Biochemist: The target is Caspase-1-A from Percomorphaceae: MAATLMENRTRFVDRCSKEVINQLLDDLLLDGIINDGEKESILEENNSRADKARNLIDVVRMKGDVPSMALINHLQQRDPMLHALLLGL

The starting nanobody, numbered sequentially like the target, is: QVQLVESGGGSVQAGGSLRLSCAASGYTLSNNTTAWFRQAPGKGDERVAVIFATVGKTNYADSVKGRFTISQDNAKNTVYLQMNSLKPEDTALYYCASLYLTGGGSWEKNWGQGTQVTVSS

Predicted structure:
Amino acid sequence: MAATLMENRTRFVDRCSKEVINQLLDDLLLDGIINDGEKESILEENNSRADKARNLIDVVRMKGDVPSMALINHLQQRDPMLHALLLGL
Amino acid sequence: QVQLVESGGGSVQAGGSLRLSCAASGYTLSNNTTAWFRQAPGKGDERVAVIFATVGKTNYADSVKGRFTISQDNAKNTVYLQMNSLKPEDTALYYCASLYLTGGGSWEKNWGQGTQVTVSS
Repeated sequence: MAATLMENRTRFVDRCSKEVINQLLDDLLLDGIINDGEKESILEENNSRADKARNLIDVVRMKGDVPSMALINHLQQRDPMLHALLLGL
Repeated sequence: QVQLVESGGGSVQAGGSLRLSCAASGYTLSNNTTAWFRQAPGKGDERVAVIFATVGKTNYADSVKGRFTISQDNAKNTVYLQMNSLKPEDTALYYCASLYLTGGGSWEKNWGQGTQVTVSS
């Protein structure tokens, strides 16, 4: 699933809304995939929505396949149209 | 094994109606996204309708809005496409496709074989 995120990075960055980014960060924090420091870094060290999306997807995909799957699964609930787009439906 | 089987295609006069069925086996549609596509002669594939079962939302191509309705019967593990006010332009081979989560933790896409719809003037 990390490869799937890499292949679709541009689509995620272009389409993921600010609201969905915040929801995904909270989901991943609750999972224990990211910690409070990582969440704060993504939100505070990136001014644009697109930069926040880039940092989010890069942090997760670089953690490996299990964290990448968790992001994809959360996206199904948070933005099902983007989830379908990333997976080729 | 994962399978999608379409049915309900056929020939109809313009202005008529058809209902297509897409029955799934090997996984449940209630946790997945399912879409209807069509391929008209000489044209590429068009996604005409999608149902996002986990959140209960639908989306339609502009060409079919107000005429087509996607719905789902979880007890029968089947997605439907109700097609009303059919036009000759709706003539196509109609396919369903879904995303499903494999036992190995990967998302996969599965396609049916398709069912022909022919609308005559």

Structural biologist: All structures and binding outcomes here are computed predictions, not assay measurements.

Biochemist: What does the first trial, S106->K in the binder's CDR3, do?

Structural biologist: It performs about the same in silico, so serine stays. Serine grazes the target's M1 and M69, while the longer lysine rests against M1 without apparent benefit.

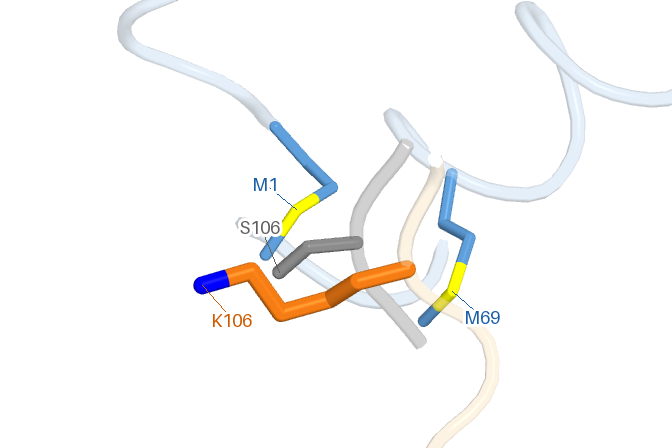
S106->K near target M1 and M69, with the old side chain gray, the new one orange and target residues blue. These views use one predicted model apiece and draw its polar contacts as dashes; the discussion ignores those that don't recur across predictions.

Biochemist: And N59->Y, in CDR2?

Structural biologist: That outperforms the start in silico and becomes the best design so far. Both side chains contact the target's M81, but an aromatic ring probably offers the methionine a broader nonpolar surface.

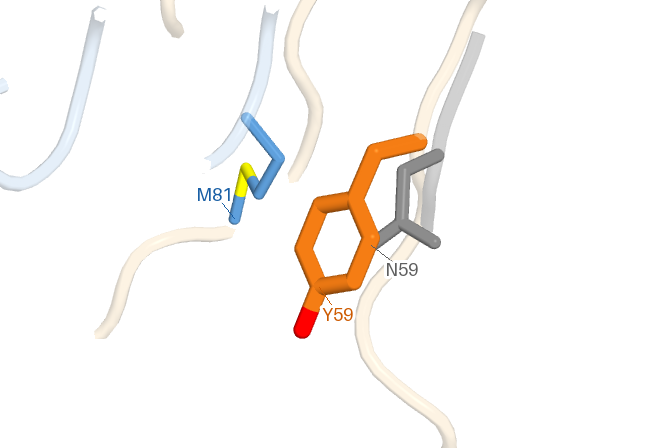
N59->Y beside target M81.

Biochemist: What about A97->P with S106->T, both in CDR3?

Structural biologist: The pair is computed to be unfavorable and is dropped. Proline presses against the target's L89, which alanine only skims, while threonine keeps serine's faint contact with target M1 and M69. Proline may strain the backbone, though the swaps aren't separated here.

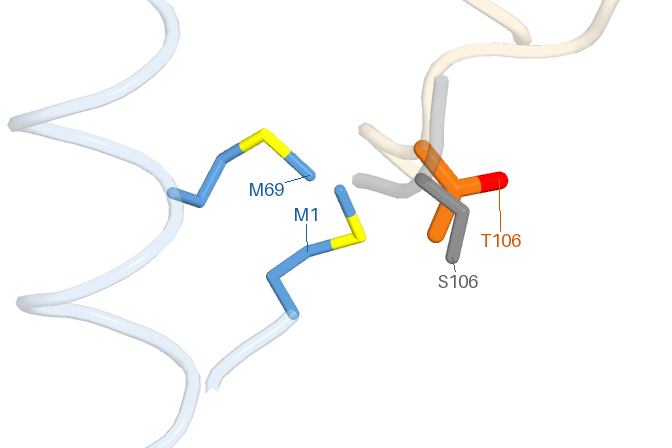
S106->T near target M1 and M69.

Biochemist: How does F52->S in CDR2 fare?

Structural biologist: It is far less likely to bind, by the model. Phenylalanine covers the target's P80 and M81, whereas serine reaches only P80. A small polar group probably leaves this hydrophobic patch poorly covered.

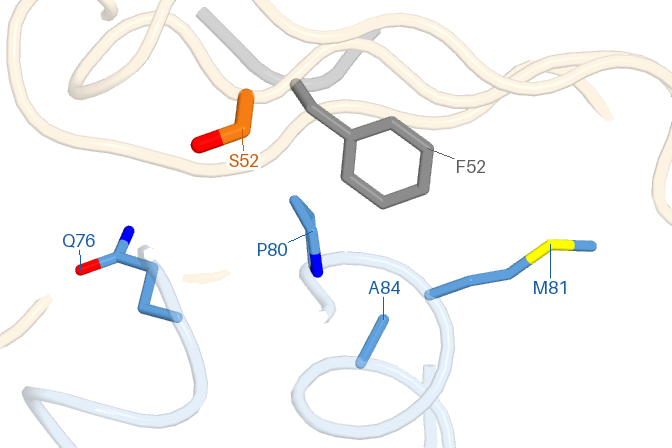
F52->S with target Q76, P80, M81 and A84.

Biochemist: And T33->F, in CDR1?

Structural biologist: It underperforms badly in silico. Threonine sits against the target's terminal L89, and with phenylalanine the binder cannot be placed reliably. The ring may be too large for that space, but there are no trustworthy new contacts to confirm it.

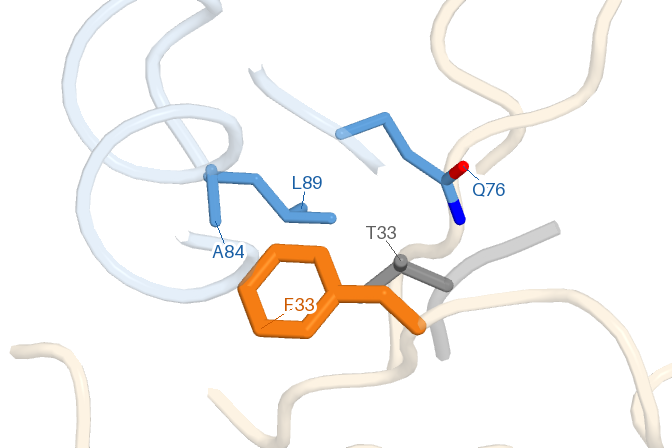
T33->F with target Q76, A84 and L89.

Biochemist: What happens with A35->I in CDR1 plus F52->Y?

Structural biologist: They are computed to be strongly unfavorable. Beforehand, alanine meets target L89 and phenylalanine meets target P80 and M81; afterward, the binding arrangement is uncertain. Isoleucine might crowd L89, or the added hydroxyl might fit poorly, and neither can be blamed alone.

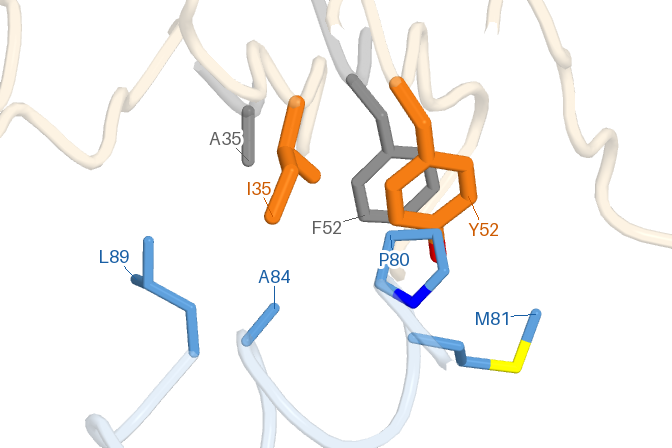
F52->Y and A35->I with target P80, M81, A84 and L89.

Biochemist: How about T33->P together with W107->F in CDR3?

Structural biologist: This design is less likely to bind, by the model. Proline keeps target L89 and adds H83. Phenylalanine retains target M1 and L87 and gains M69, but loses tryptophan's contacts with Q76 and H83 and its hydrogen bond to N73. The binder's V55 also shifts from target P80 to Q76, and target A84 passes from binder L99 to F52, so the cause is hard to locate.

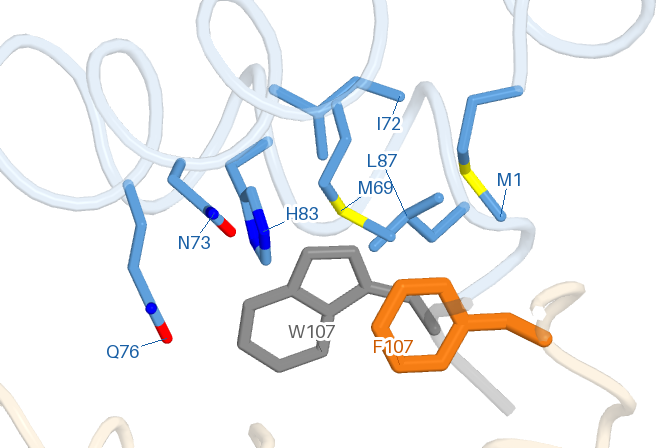
W107->F with target M1, M69, I72, N73, Q76, H83 and L87.

Biochemist: And W107->V alone?

Structural biologist: It underperforms in silico, leaving N59->Y the only swap kept. Valine touches target M1 and M69 but gives up Q76, H83, L87 and the N73 hydrogen bond. Target L89 gains packing from binder R47 but loses A35, and binder L99 loses target A84. Valine is probably too short to span this surface.

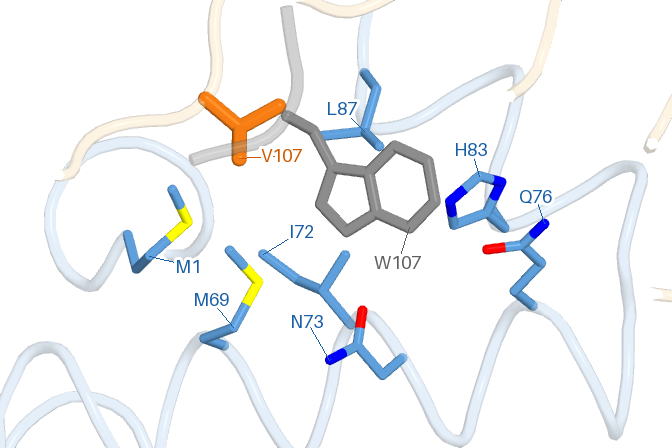
W107->V with target M1, M69, I72, N73, Q76, H83 and L87.

Biochemist: What comes of F52->W with W107->Y?

Structural biologist: The result is more likely to bind, by the model, and both swaps are carried forward. W52 keeps target P80 and M81, extends to Q76, H83 and A84, and hydrogen-bonds to H83 and the P80 backbone. Y107 keeps only target M1 and L87. Binder K57 gains a hydrogen bond to the backbone of target Q77, and binder V55 moves from target P80 to Q76, while binder A35 and L99 lose target L89 and A84, respectively. The broad indole at 52, with its NH donor, plausibly helps, but this trial doesn't isolate it.

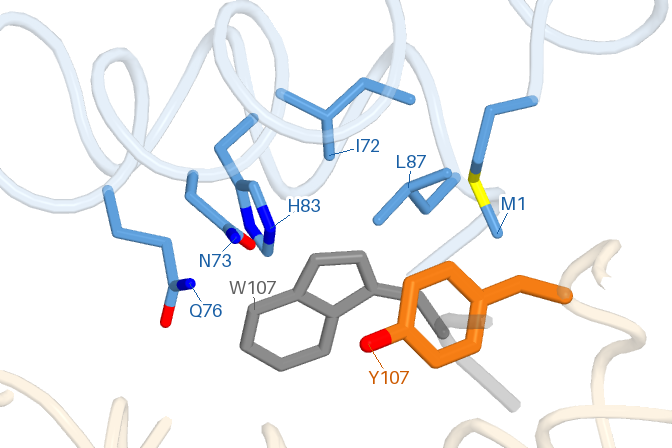
W107->Y with target M1, I72, N73, Q76, H83 and L87.

Biochemist: Next, T33->S with G105->K in CDR3?

Structural biologist: That combination is computed to be unfavorable. Serine, lacking threonine's methyl, only brushes target L89, Q76 and H83. Lysine loses glycine's backbone-to-backbone hydrogen bond with target M1 and merely skims M1 and M69. Binder A35 regains target L89, but binder K109 loses it, and W52 loses target A84 and its bond to P80. Either swap could be responsible.

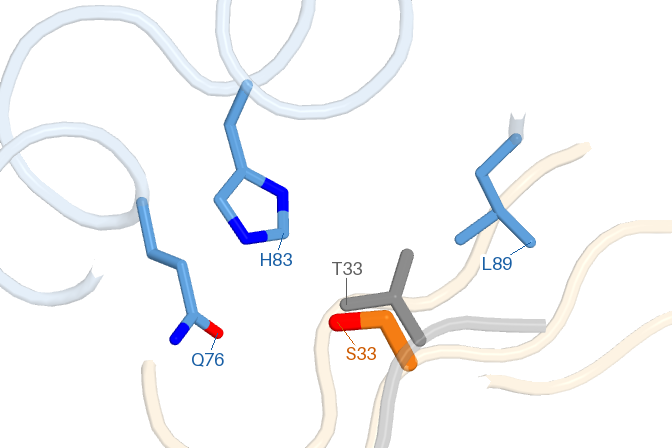
T33->S with target Q76, H83 and L89.

Biochemist: What does K57->D do in CDR2?

Structural biologist: It underperforms the best design so far by a wide margin in silico. The hydrogen bond to the target's Q77 backbone disappears, and aspartate hardly reaches P80. Lysine can donate to a backbone carbonyl, whereas a short, negative side chain cannot, which may explain the drop. Binder W52 also loses its packing against target H83, and a new hydrogen bond from binder T54 to target Q76 doesn't compensate.

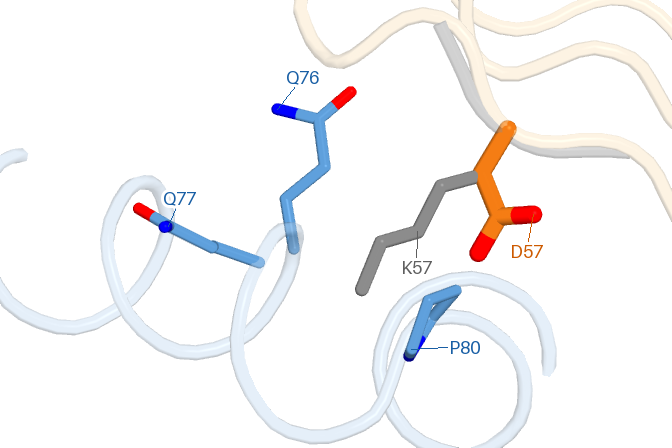
K57->D with target Q76, Q77 and P80.

Biochemist: And Y59->S combined with S106->N?

Structural biologist: By the model, binding becomes less likely. Position 106 goes from grazing target M1 and T4 to hydrogen-bonding with the M1 backbone. However, serine at 59 scarcely meets target M81, and the binder's R47 loses M81 too. Uncovering that methionine may outweigh the new bond.

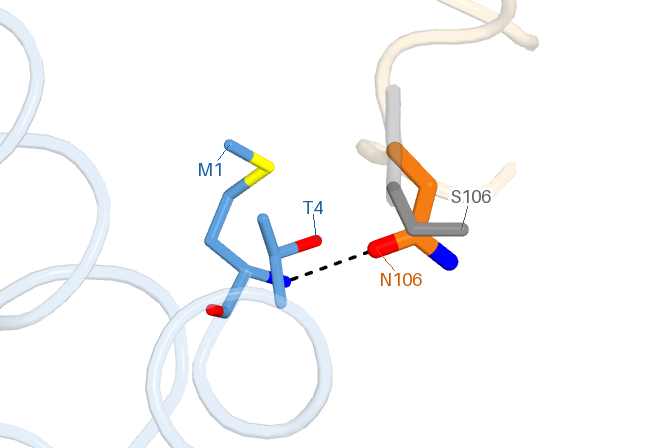
S106->N near target M1 and T4.

Biochemist: What about Y59->D with L99->V in CDR3?

Structural biologist: They underperform in silico. Aspartate still meets target M81, and valine still meets target L87 and L89, so those contacts alone don't explain it. Binder L101 gains target M69, while binder R47 and K109 lose their packing with target M81 and L89, respectively. A charge beside methionine or a shorter hydrophobic side chain could each be costly.

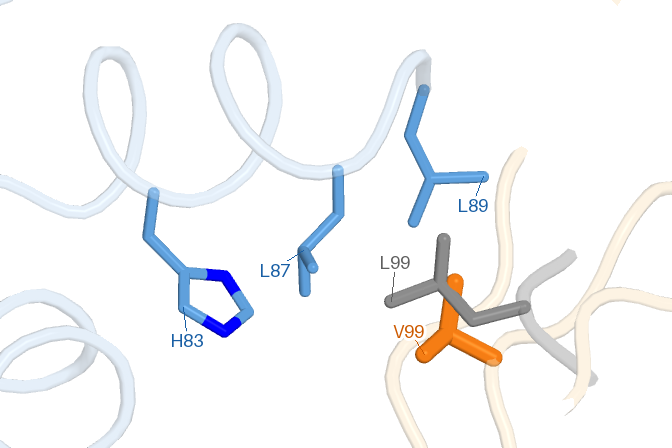
L99->V with target H83, L87 and L89.

Biochemist: How do W52->M and the CDR3 swap K109->V do together?

Structural biologist: They are computed to be highly unfavorable. Methionine holds only target P80 and M81, without tryptophan's hydrogen bonds. Valine stays against target G88 and L89 but loses lysine's bond to the G88 backbone. Binder K57 also loses its bond to target Q77, binder Y107 leaves target M1, and binder V55 slips from target Q76 to P80. The combined loss of polar anchors probably matters.

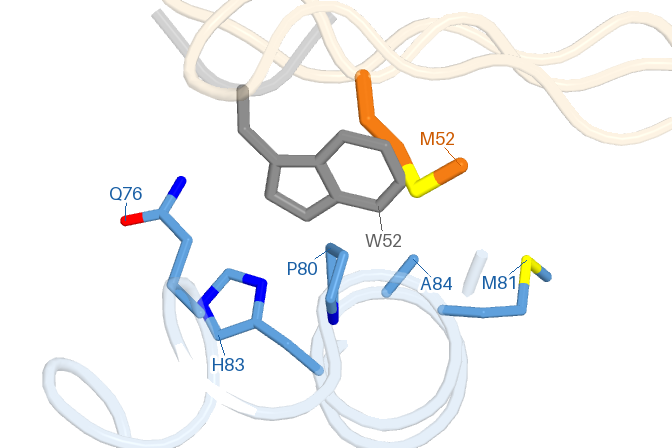
W52->M with target Q76, P80, M81, H83 and A84.

Biochemist: And S106->T with Y107->L?

Structural biologist: This pair outperforms the best design so far in silico, and both are kept. Leucine preserves the contacts with target M1 and L87, and its backbone gains a hydrogen bond to target T4. Threonine lightly touches target A3, T4 and E7, where serine grazes M1 and T4. Binder W52 loses target A84, but CDR3 may sit better against the target's N-terminal helix.

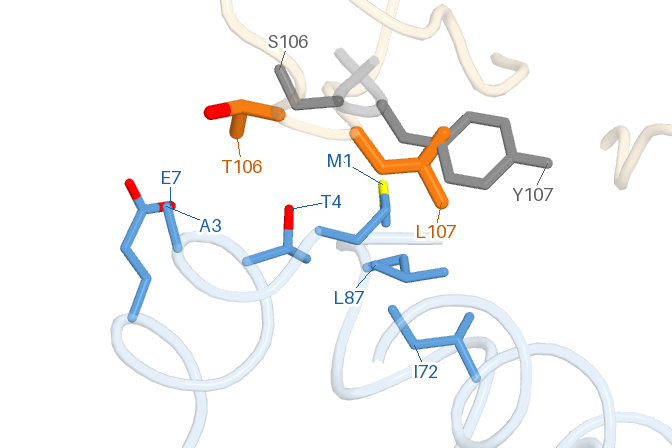
Y107->L and S106->T with target M1, A3, T4, E7, I72 and L87.

Biochemist: What does L107->Y do with T106 left in place?

Structural biologist: It makes binding less likely, by the model, so leucine stays. Tyrosine still meets target M1 and L87, but the backbone bond to T4 is gone, and binder K57 replaces V55 in lying against target Q77. This single swap shows that leucine itself contributes here, perhaps by letting the backbone approach T4.

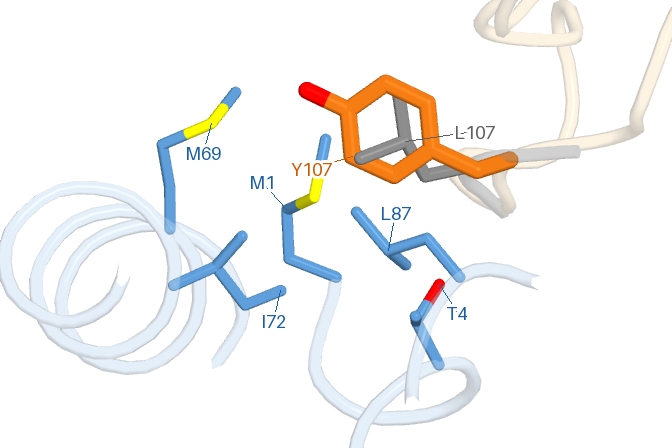
L107->Y with target M1, T4, M69, I72 and L87.

Biochemist: Which design is best overall?

Structural biologist: The one carrying F52->W, N59->Y, S106->T and W107->L. It far outperforms the start in silico, and its interface is predicted with confidence: QVQLVESGGGSVQAGGSLRLSCAASGYTLSNNTTAWFRQAPGKGDERVAVIWATVGKTYYADSVKGRFTISQDNAKNTVYLQMNSLKPEDTALYYCASLYLTGGGTLEKNWGQGTQVTVSS

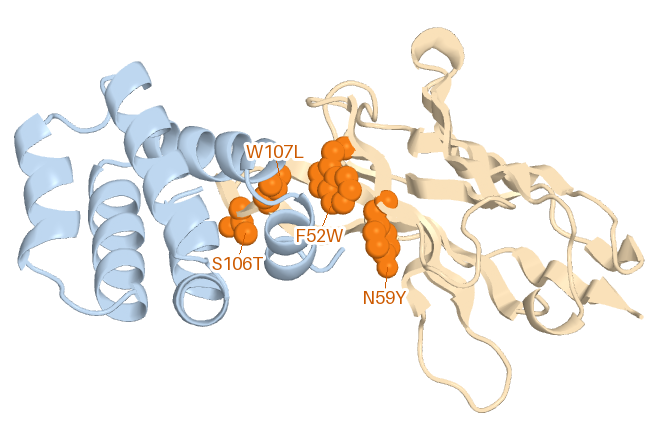
The whole final complex, with the target pale blue, the binder pale orange and side chains that differ from the start as orange spheres.

Biochemist: So what does this target want from a binder?

Structural biologist: The predictions favor aromatic cover over the target's P80 and M81, from tryptophan at binder position 52 and tyrosine at 59. They favor donors for the target's backbone, with binder K57 bonding to Q77, K109 to G88 and framework R47 to L89, though only K57 is tested alone. Around the target's L89, they favor keeping binder T33, A35 and L99, alongside the untested F37. At the target's N-terminus, they favor leucine at binder 107, bridging M1 and L87 and bonding through its backbone to T4, with binder G105 bonding to M1. Position 106 seems to matter less.

The clearest things to avoid, by the model, are a small polar residue at 52, an acid at 57, a bulky ring at 33 and a side chain as short as valine at 107. Serine or aspartate at 59 and proline at 33 or 97 also look unfavorable, but that evidence comes only from paired swaps.